Substitutions in a nanobody against an Oleiphilus OmpH family protein

The target was an OmpH family outer membrane protein from an unclassified Oleiphilus.

Target sequence: MKVLQYLALVFVLALTSVSANAEVKIGLIDMRAALFSSKAAQAYSDKMVADYKQQDLEVRAVSEAAQKLEMRLQNDAAIMSDSERAKLAADLEEKVQEFRYLKTKLDKALAEKRQEFLEQSRPNLDTVIQKLVEKESLDLILPREAALYAAPGMDYTSQIIEMLDALK

Starting nanobody, numbered sequentially along the chain: QVKLEESGGGLVQAGGSLRLSCAASGSVSSIGDIGWFRQAPGKEREFVADIKLNFGLFYYADSVKGRFTIYRDNYKNTVYLQMNSLKPEDTAVYYCNAEDARSYKKYWGQGTQVTVSS

In silico complex, binder last:
Amino acid sequence: MKVLQYLALVFVLALTSVSANAEVKIGLIDMRAALFSSKAAQAYSDKMVADYKQQDLEVRAVSEAAQKLEMRLQNDAAIMSDSERAKLAADLEEKVQEFRYLKTKLDKALAEKRQEFLEQSRPNLDTVIQKLVEKESLDLILPREAALYAAPGMDYTSQIIEMLDALK
Amino acid sequence: QVKLEESGGGLVQAGGSLRLSCAASGSVSSIGDIGWFRQAPGKEREFVADIKLNFGLFYYADSVKGRFTIYRDNYKNTVYLQMNSLKPEDTAVYYCNAEDARSYKKYWGQGTQVTVSS
């Protein structure tokens, strides 16, 4: 009698324990948005804007010149001779090629600097992710873009930004 | 084709705040830069703030740096201009502007009026 009652009690307790362990806590983070909303990203931006100011002004000036030539061709074509239209079309093509060259050169340089910033930021990102997992008892973190929908409390991107800024 | 729609302008007292919104629609994946210009009565249009989206760079005119903040919604095609510590000289029509990432093509909104009273 006593052994059977003990086995029944243990079986009931085991069943309730199995049911209690079914939940998983998942967090969503937009890591790129978090990093680029941080104070470190502001400093990165200020430095890049200063370092590449002249190259940026050059690209903008050629872009404006190309747009003016295009507008002239569009607005005045009916009153131009064939020779005038051909000259302006050639001038436009020259400016488009200059724009393409300068833009590609600048964009390549900026892409390299952005990649350097991402790589330099990785240790701090890893640190704050580890702290968030411990603080919130998360079982899994997914990128925010993996979810079509999530309840408001599942997105931790704002907390990551705050934690990144607190490290310095 | 990119279409830009501004909102958030209005009348505010000096020292106050406003937030402008620019919603982009159409071929939005081609946009490389998006930001704000303004034009005061009797003056030429001037640059205010800009984001180079592909590089995470934020540009500000000297006259607004420290008072204005440009930012984007992470999941919408919307850019905001938070304007704090507004002065009467900030009174202007504010225009949203976008530039294509690979070409010289530019797009403009219709503008929203901001008026700062003393």
């Amino acid at each position: 009698m006593k052994v059977l009652q003990y086995l029944a009690l243990v079986f009931v307790l085991a069943l309730t324990s199995v049911s209690a362990n079914a939940e998983v806590k998942i967090g969503l983070i937009d890591m790129r948005a978090a990093l680029f909303s941080s104070k470190a990203a502001q400093a990165y931006s200020d430095k890049m804007v200063a370092d590449y100011k002249q190259q940026d002004l050059e690209v903008r000036a050629v872009s404006e010149a190309a747009q003016k030539l295009e507008m002239r061709l569009q607005n005045d074509a009916a009153i131009m001779s064939d020779s005038e239209r051909a000259k302006l079309a050639a001038d436009l093509e020259e400016k488009v090629q200059e724009f393409r060259y300068l833009k590609t050169k600048l964009d390549k340089a900026l892409a390299e600097k952005r990649q350097e910033f991402l790589e330099q930021s990785r240790p701090n990102l890893d640190t704050v992710i580890q702290k968030l997992v411990e603080k919130e008892s998360l079982d899994l973190i997914l990128p925010r873009e993996a979810a079509l929908y999530a309840a408001p409390g599942m997105d931790y991107t704002s907390q990551i930004i705050e934690m990144l800024d607190a490290l310095k | 084709q990119v279409k830009l729609e501004e909102s958030g302008g209005g009348l505010v007292q000096a020292g106050g705040s406003l937030r402008l919104s620019c919603a982009a629609s159409g071929s939005v994946s081609s946009i490389g830069d998006i930001g704000w210009f303004r034009q005061a009565p009797g003056k030429e249009r001037e640059f205010v703030a800009d984001i180079k989206l592909n590089f995470g760079l934020f540009y500000y005119a000297d006259s607004v740096k420290g008072r204005f903040t440009i930012y984007r919604d992470n999941y919408k095609n919307t850019v905001y201009l938070q304007m704090n510590s507004l002065k009467p000289e900030d009174t202007a029509v504010y225009y949203c502007n976008a530039e294509d990432a690979r070409s010289y093509k530019k797009y403009w909104g219709q503008g929203t009026q901001v008026t700062v009273s003393s």

All structures and changes in binding described here were predicted by computation, not measured.

Given Y59R in CDR2, predicted binding rose, and this variant became the working design. The tyrosine had rested against target V49 and D56. Arginine kept the V49 contact and formed a salt bridge with D56, which probably outweighed placing a positive charge near target R60.

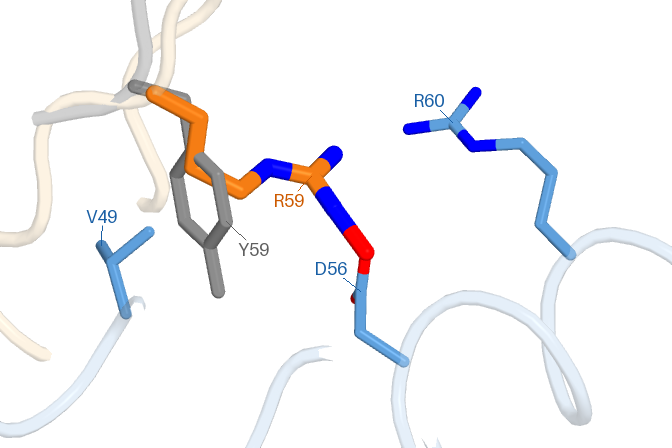
Y59R with target V49, D56 and R60, showing the old side chain in gray, the new one in orange and target residues in blue. Throughout, dashed lines are the polar contacts of just the one model drawn; only those that persist from model to model count as bonds in the text.

Modelled binding by the CDR2 variant L57F trailed that of the working design, so leucine stayed. Phenylalanine retained leucine's contacts with target Y44, S45, M48 and L110 and added V49, but binder Y104 lost its packing against target A66 and Q67. The larger ring may have shifted the nanobody, trading a local gain for a distant loss.

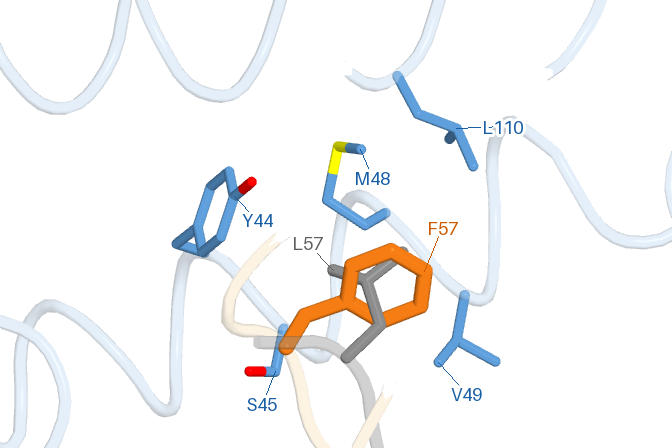
L57F with target Y44, S45, M48, V49 and L110.

With the working design as the baseline, Y104Q in CDR3 sharply lowered predicted affinity and was discarded. Tyrosine had lain across target S63, A66, Q67, E70, V96 and F99 and hydrogen-bonded to E70. With glutamine, the nanobody adopted a different pose in which this residue only grazed target K53, suggesting that the broad ring had been an anchor.

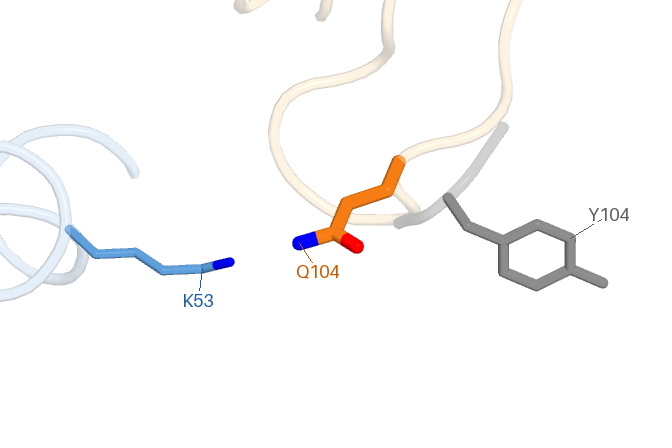
Y104Q with target K53, the old binder overlaid on the new pose.

With G56D in CDR2, computed binding rose, and the substitution joined the working design. Glycine had only skimmed target F36, Y44 and S45. Aspartate packed against F36 and formed a salt bridge with target R114, so the gain likely came from putting an acid into unused space beside a positive charge.

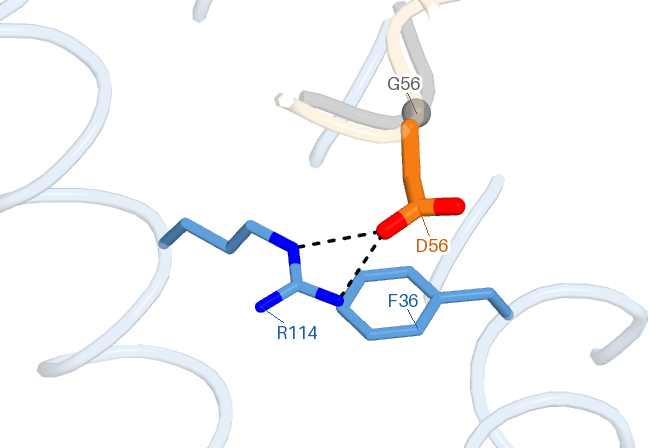
G56D with target F36 and R114.

Predicted binding by the CDR1 variant D33E resembled that of the working design, which kept aspartate. Both acids paired with target R60. The longer glutamate also approached the like charge of target D56, so its extra reach seemed to offer nothing useful.

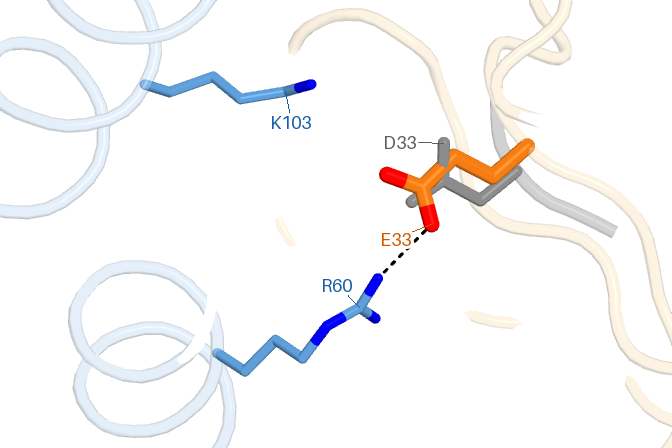
D33E with target R60 and K103.

Relative to the working design, K52N/F55Y/F58K/K106Q greatly lowered expected affinity and was set aside. In CDR2, position 52 lost its salt bridge with target D56, Y55 kept phenylalanine's contacts while adding target R114, and K58 preserved a backbone hydrogen bond to target S45. In CDR3, position 106 loosened its contact with target Q67. The lost salt bridge was a plausible cause, though no substitution was isolated here.

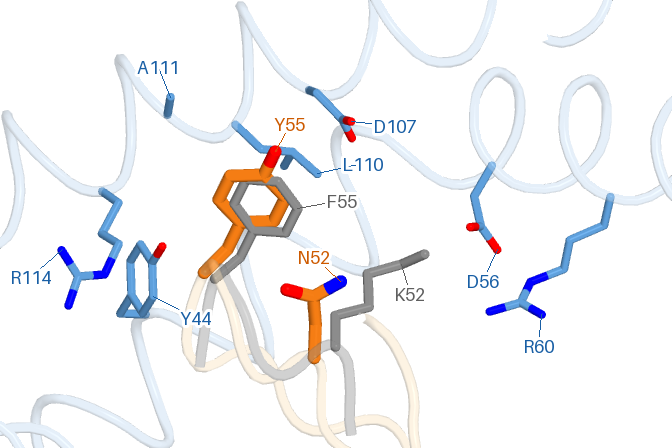
F55Y and K52N with target Y44, D56, R60, D107, L110, A111 and R114.

Given D50G/K52P/F55H/Y104H, predicted binding dropped steeply, and the variant was not kept. The substitutions removed the CDR2 charges that had paired with target R60 and D56, and replaced the packing rings at 55 and 104 with smaller, more polar histidines. No reliable pose emerged, so the new contacts could not be read.

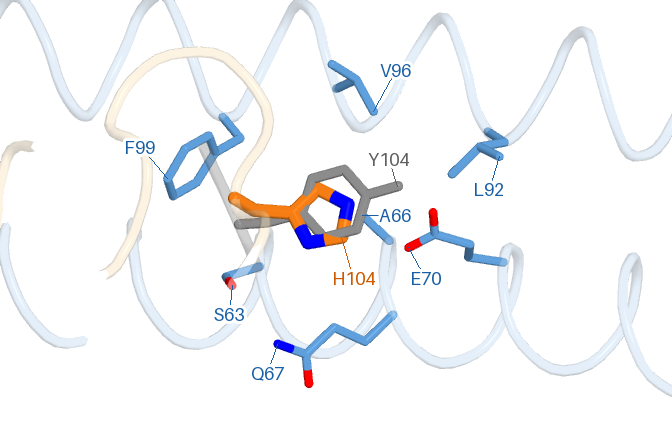
Y104H with target S63, A66, Q67, E70, L92, V96 and F99.

Computed binding by the CDR2 variant F55W/D56E/L57I/F58L fell short of the working design, which stood unchanged. W55 and L58 kept their predecessors' contacts, E56 reached target R32 as well as R114, and I57 lost target L110. Binder K52 and R59 both lost their salt bridges with target D56, which may have cost more than the new pairing returned.

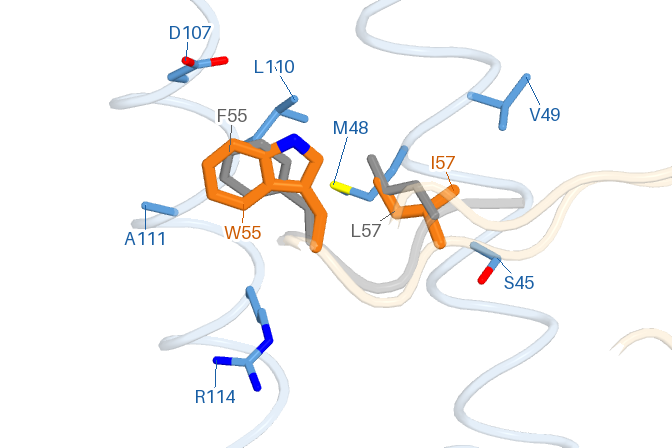
F55W and L57I with target S45, M48, V49, D107, L110, A111 and R114.

Against the same baseline, K52P/D56S/F58L/S103T lowered predicted affinity drastically and was dropped. It removed the binder's charged partners for target D56 and R114, and proline may also have distorted CDR2. The model could not place the nanobody with confidence, leaving each substitution's share unknown.

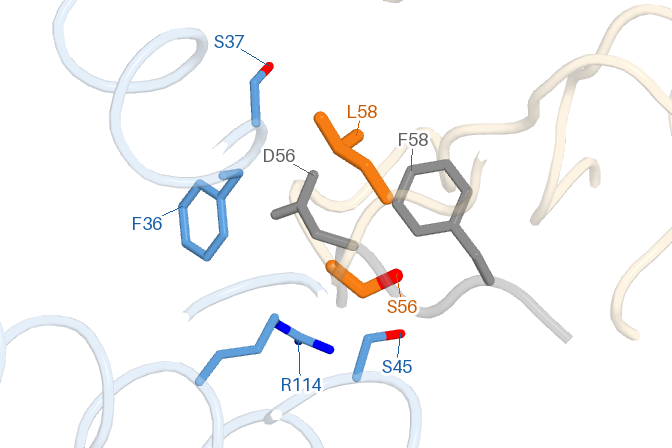
D56S and F58L with target F36, S37, S45 and R114.

With L57V/D100G/R102E/K106S, modelled binding rose, and all four entered the working design. Valine kept only target M48 from leucine's contacts. In CDR3, G100 grazed target K103 where aspartate had had no stable partner, E102 brushed target F99 as arginine had, and S106 eased away from target Q67. Framework Y75 gained packing against target R144. These contacts did not readily explain the improvement, and no single substitution could take the credit.

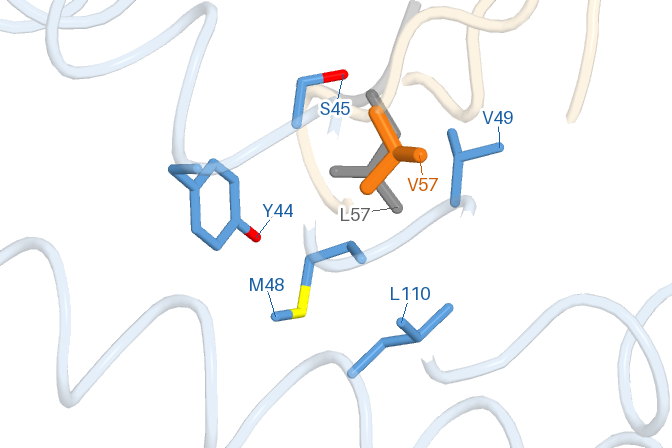
L57V with target Y44, S45, M48, V49 and L110.

Predicted binding by D33T/F55R/D56E/F58N lagged far behind that of the working design, and the variant was rejected. T33 gave up the salt bridge with target R60, although binder E99 formed one. R55 kept phenylalanine's contacts and added a hydrogen bond to the backbone of target D107, E56 added target R32, and N58 still bonded to target S45. Losing the acid at 33 or placing a charge against nonpolar target L110 and A111 could have been responsible.

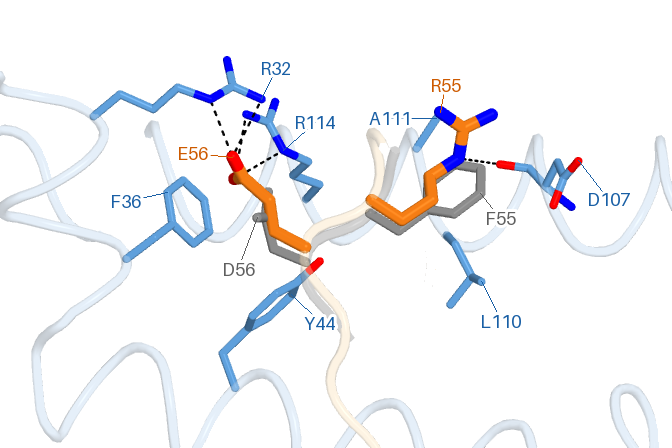
F55R and D56E with target R32, F36, Y44, D107, L110, A111 and R114.

Compared with the working design, F55I alone lowered computed affinity severely, so phenylalanine remained. Isoleucine kept the backbone hydrogen bond to target Y44 and the L110 contact, and reached R114, but lost D107 and A111. Binder D33 also lost its salt bridge with target R60. Hydrophobicity alone was apparently insufficient, and a flat ring probably fitted this helical surface better than a branched chain.

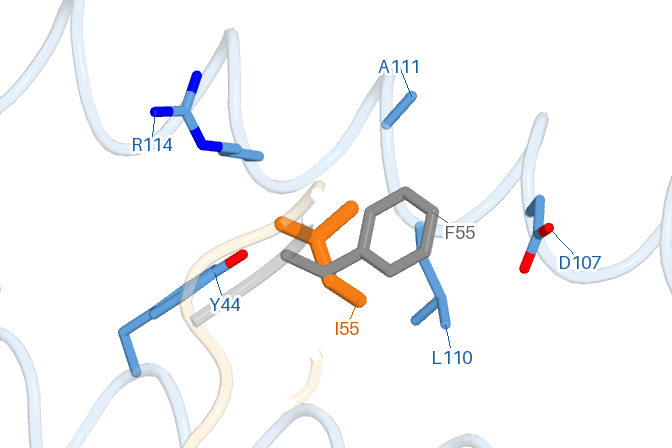
F55I with target Y44, D107, L110, A111 and R114.

Given S103D in CDR3, predicted binding stayed level, and serine was retained. Either residue made only glancing contact with target F99, and the added charge found no partner.

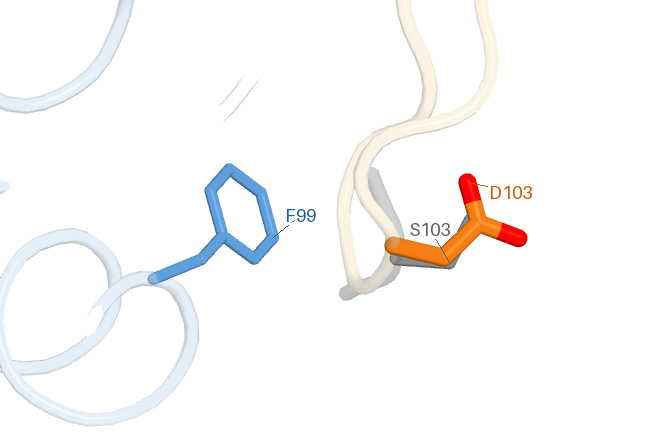
S103D with target F99.

Modelled binding by the CDR2 variant N54F was close to that of the working design, so it was not adopted. Like asparagine, the ring scarcely reached target R114 and had little to pack against. Binder L53 and D56 gained polar contacts with target R32, without evident benefit.

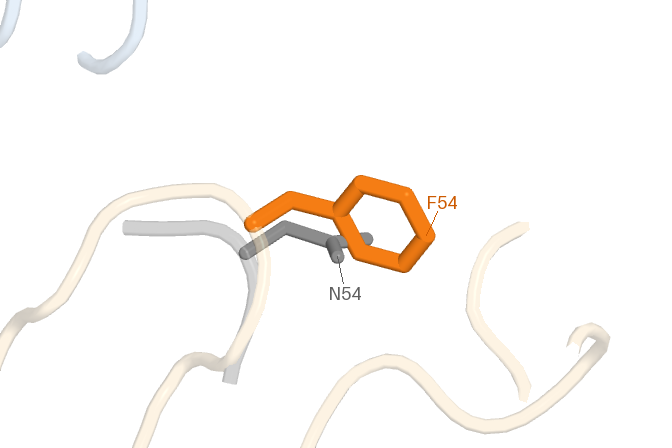
N54F, with no target residue near enough to be drawn.

With the working design as the reference, F55Y/V57I/R59Y/S106Q lowered expected affinity and was not carried forward. Y55 added a hydrogen bond to target D107, I57 extended to target Y44 and L110, and Q106 lightly touched the helix around target S63. Y59 kept target V49 but lost R60, while binder Y104 lost a backbone hydrogen bond to target Q67. Undoing the earlier Y59R gain was a reasonable but unproven explanation.

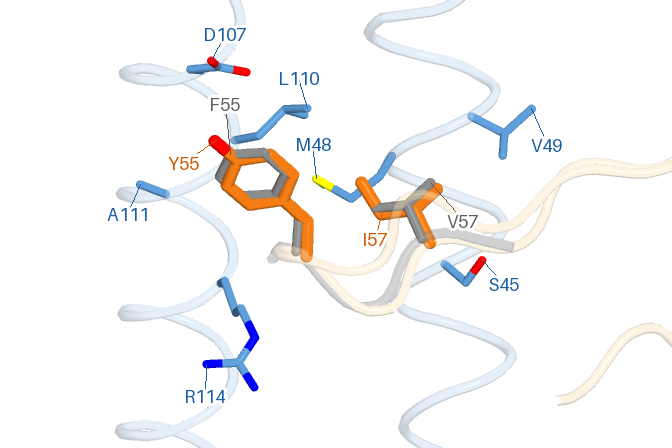
F55Y and V57I with target S45, M48, V49, D107, L110, A111 and R114.

With F55Y on its own, predicted binding held steady, and the working design kept phenylalanine. Tyrosine preserved the ring's contacts and hydrogen-bonded to target D107, to no net advantage. This suggested that the losses in the earlier variants containing F55Y arose mainly from their other substitutions.

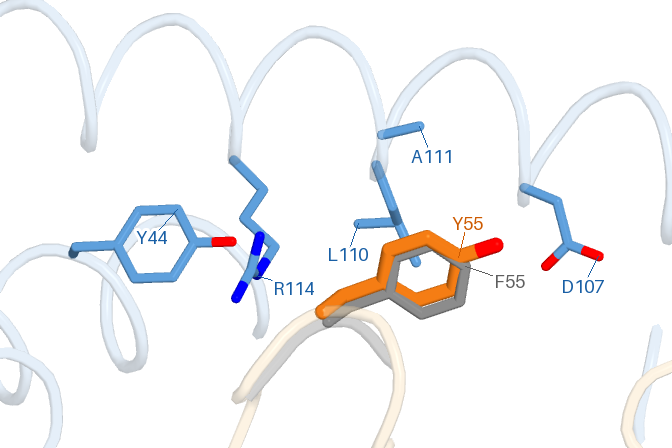
F55Y with target Y44, D107, L110, A111 and R114.

The best design overall carried G56D/L57V/Y59R/D100G/R102E/K106S. It was predicted to bind far better than the starting nanobody, with a confidently modelled interface.

Final sequence: QVKLEESGGGLVQAGGSLRLSCAASGSVSSIGDIGWFRQAPGKEREFVADIKLNFDVFRYADSVKGRFTIYRDNYKNTVYLQMNSLKPEDTAVYYCNAEGAESYKSYWGQGTQVTVSS

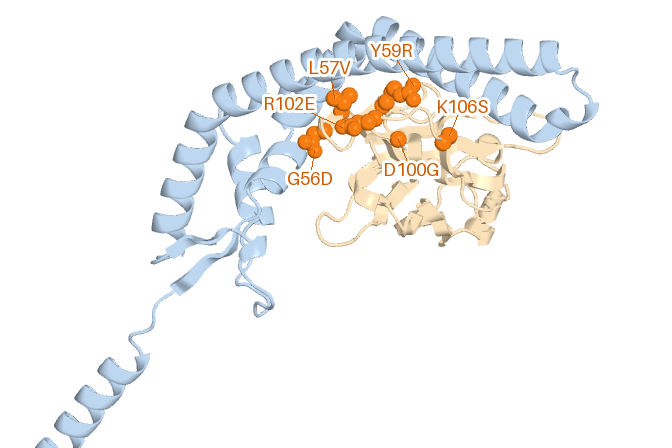
The whole final complex, with the target in pale blue, the binder in pale orange and side chains that differ from the start as orange spheres.

Against this target, the predictions favored two aromatic anchors: phenylalanine or tyrosine at binder position 55, against target D107, L110 and A111, and tyrosine at 104, across the surface from target S63 to E70 and V96. They also favored complementary charges, with binder D56 facing target R114, acids at 33 and 50 facing target R60, and K52 facing target D56. Arginine was preferred at binder position 59, although in the final model it lay against target V49 and R60 without its earlier salt bridge. Position 57 suited a modest aliphatic residue beside target M48, while 58 bonded to target S45 through the backbone, and the peripheral positions 54 and 103 tolerated the changes tried.

The predictions disfavored isoleucine at 55, glutamine at 104, phenylalanine at 57, and combinations that stripped charge from 33, 50, 52 or 56. Added contacts tended not to help when established ones elsewhere were lost.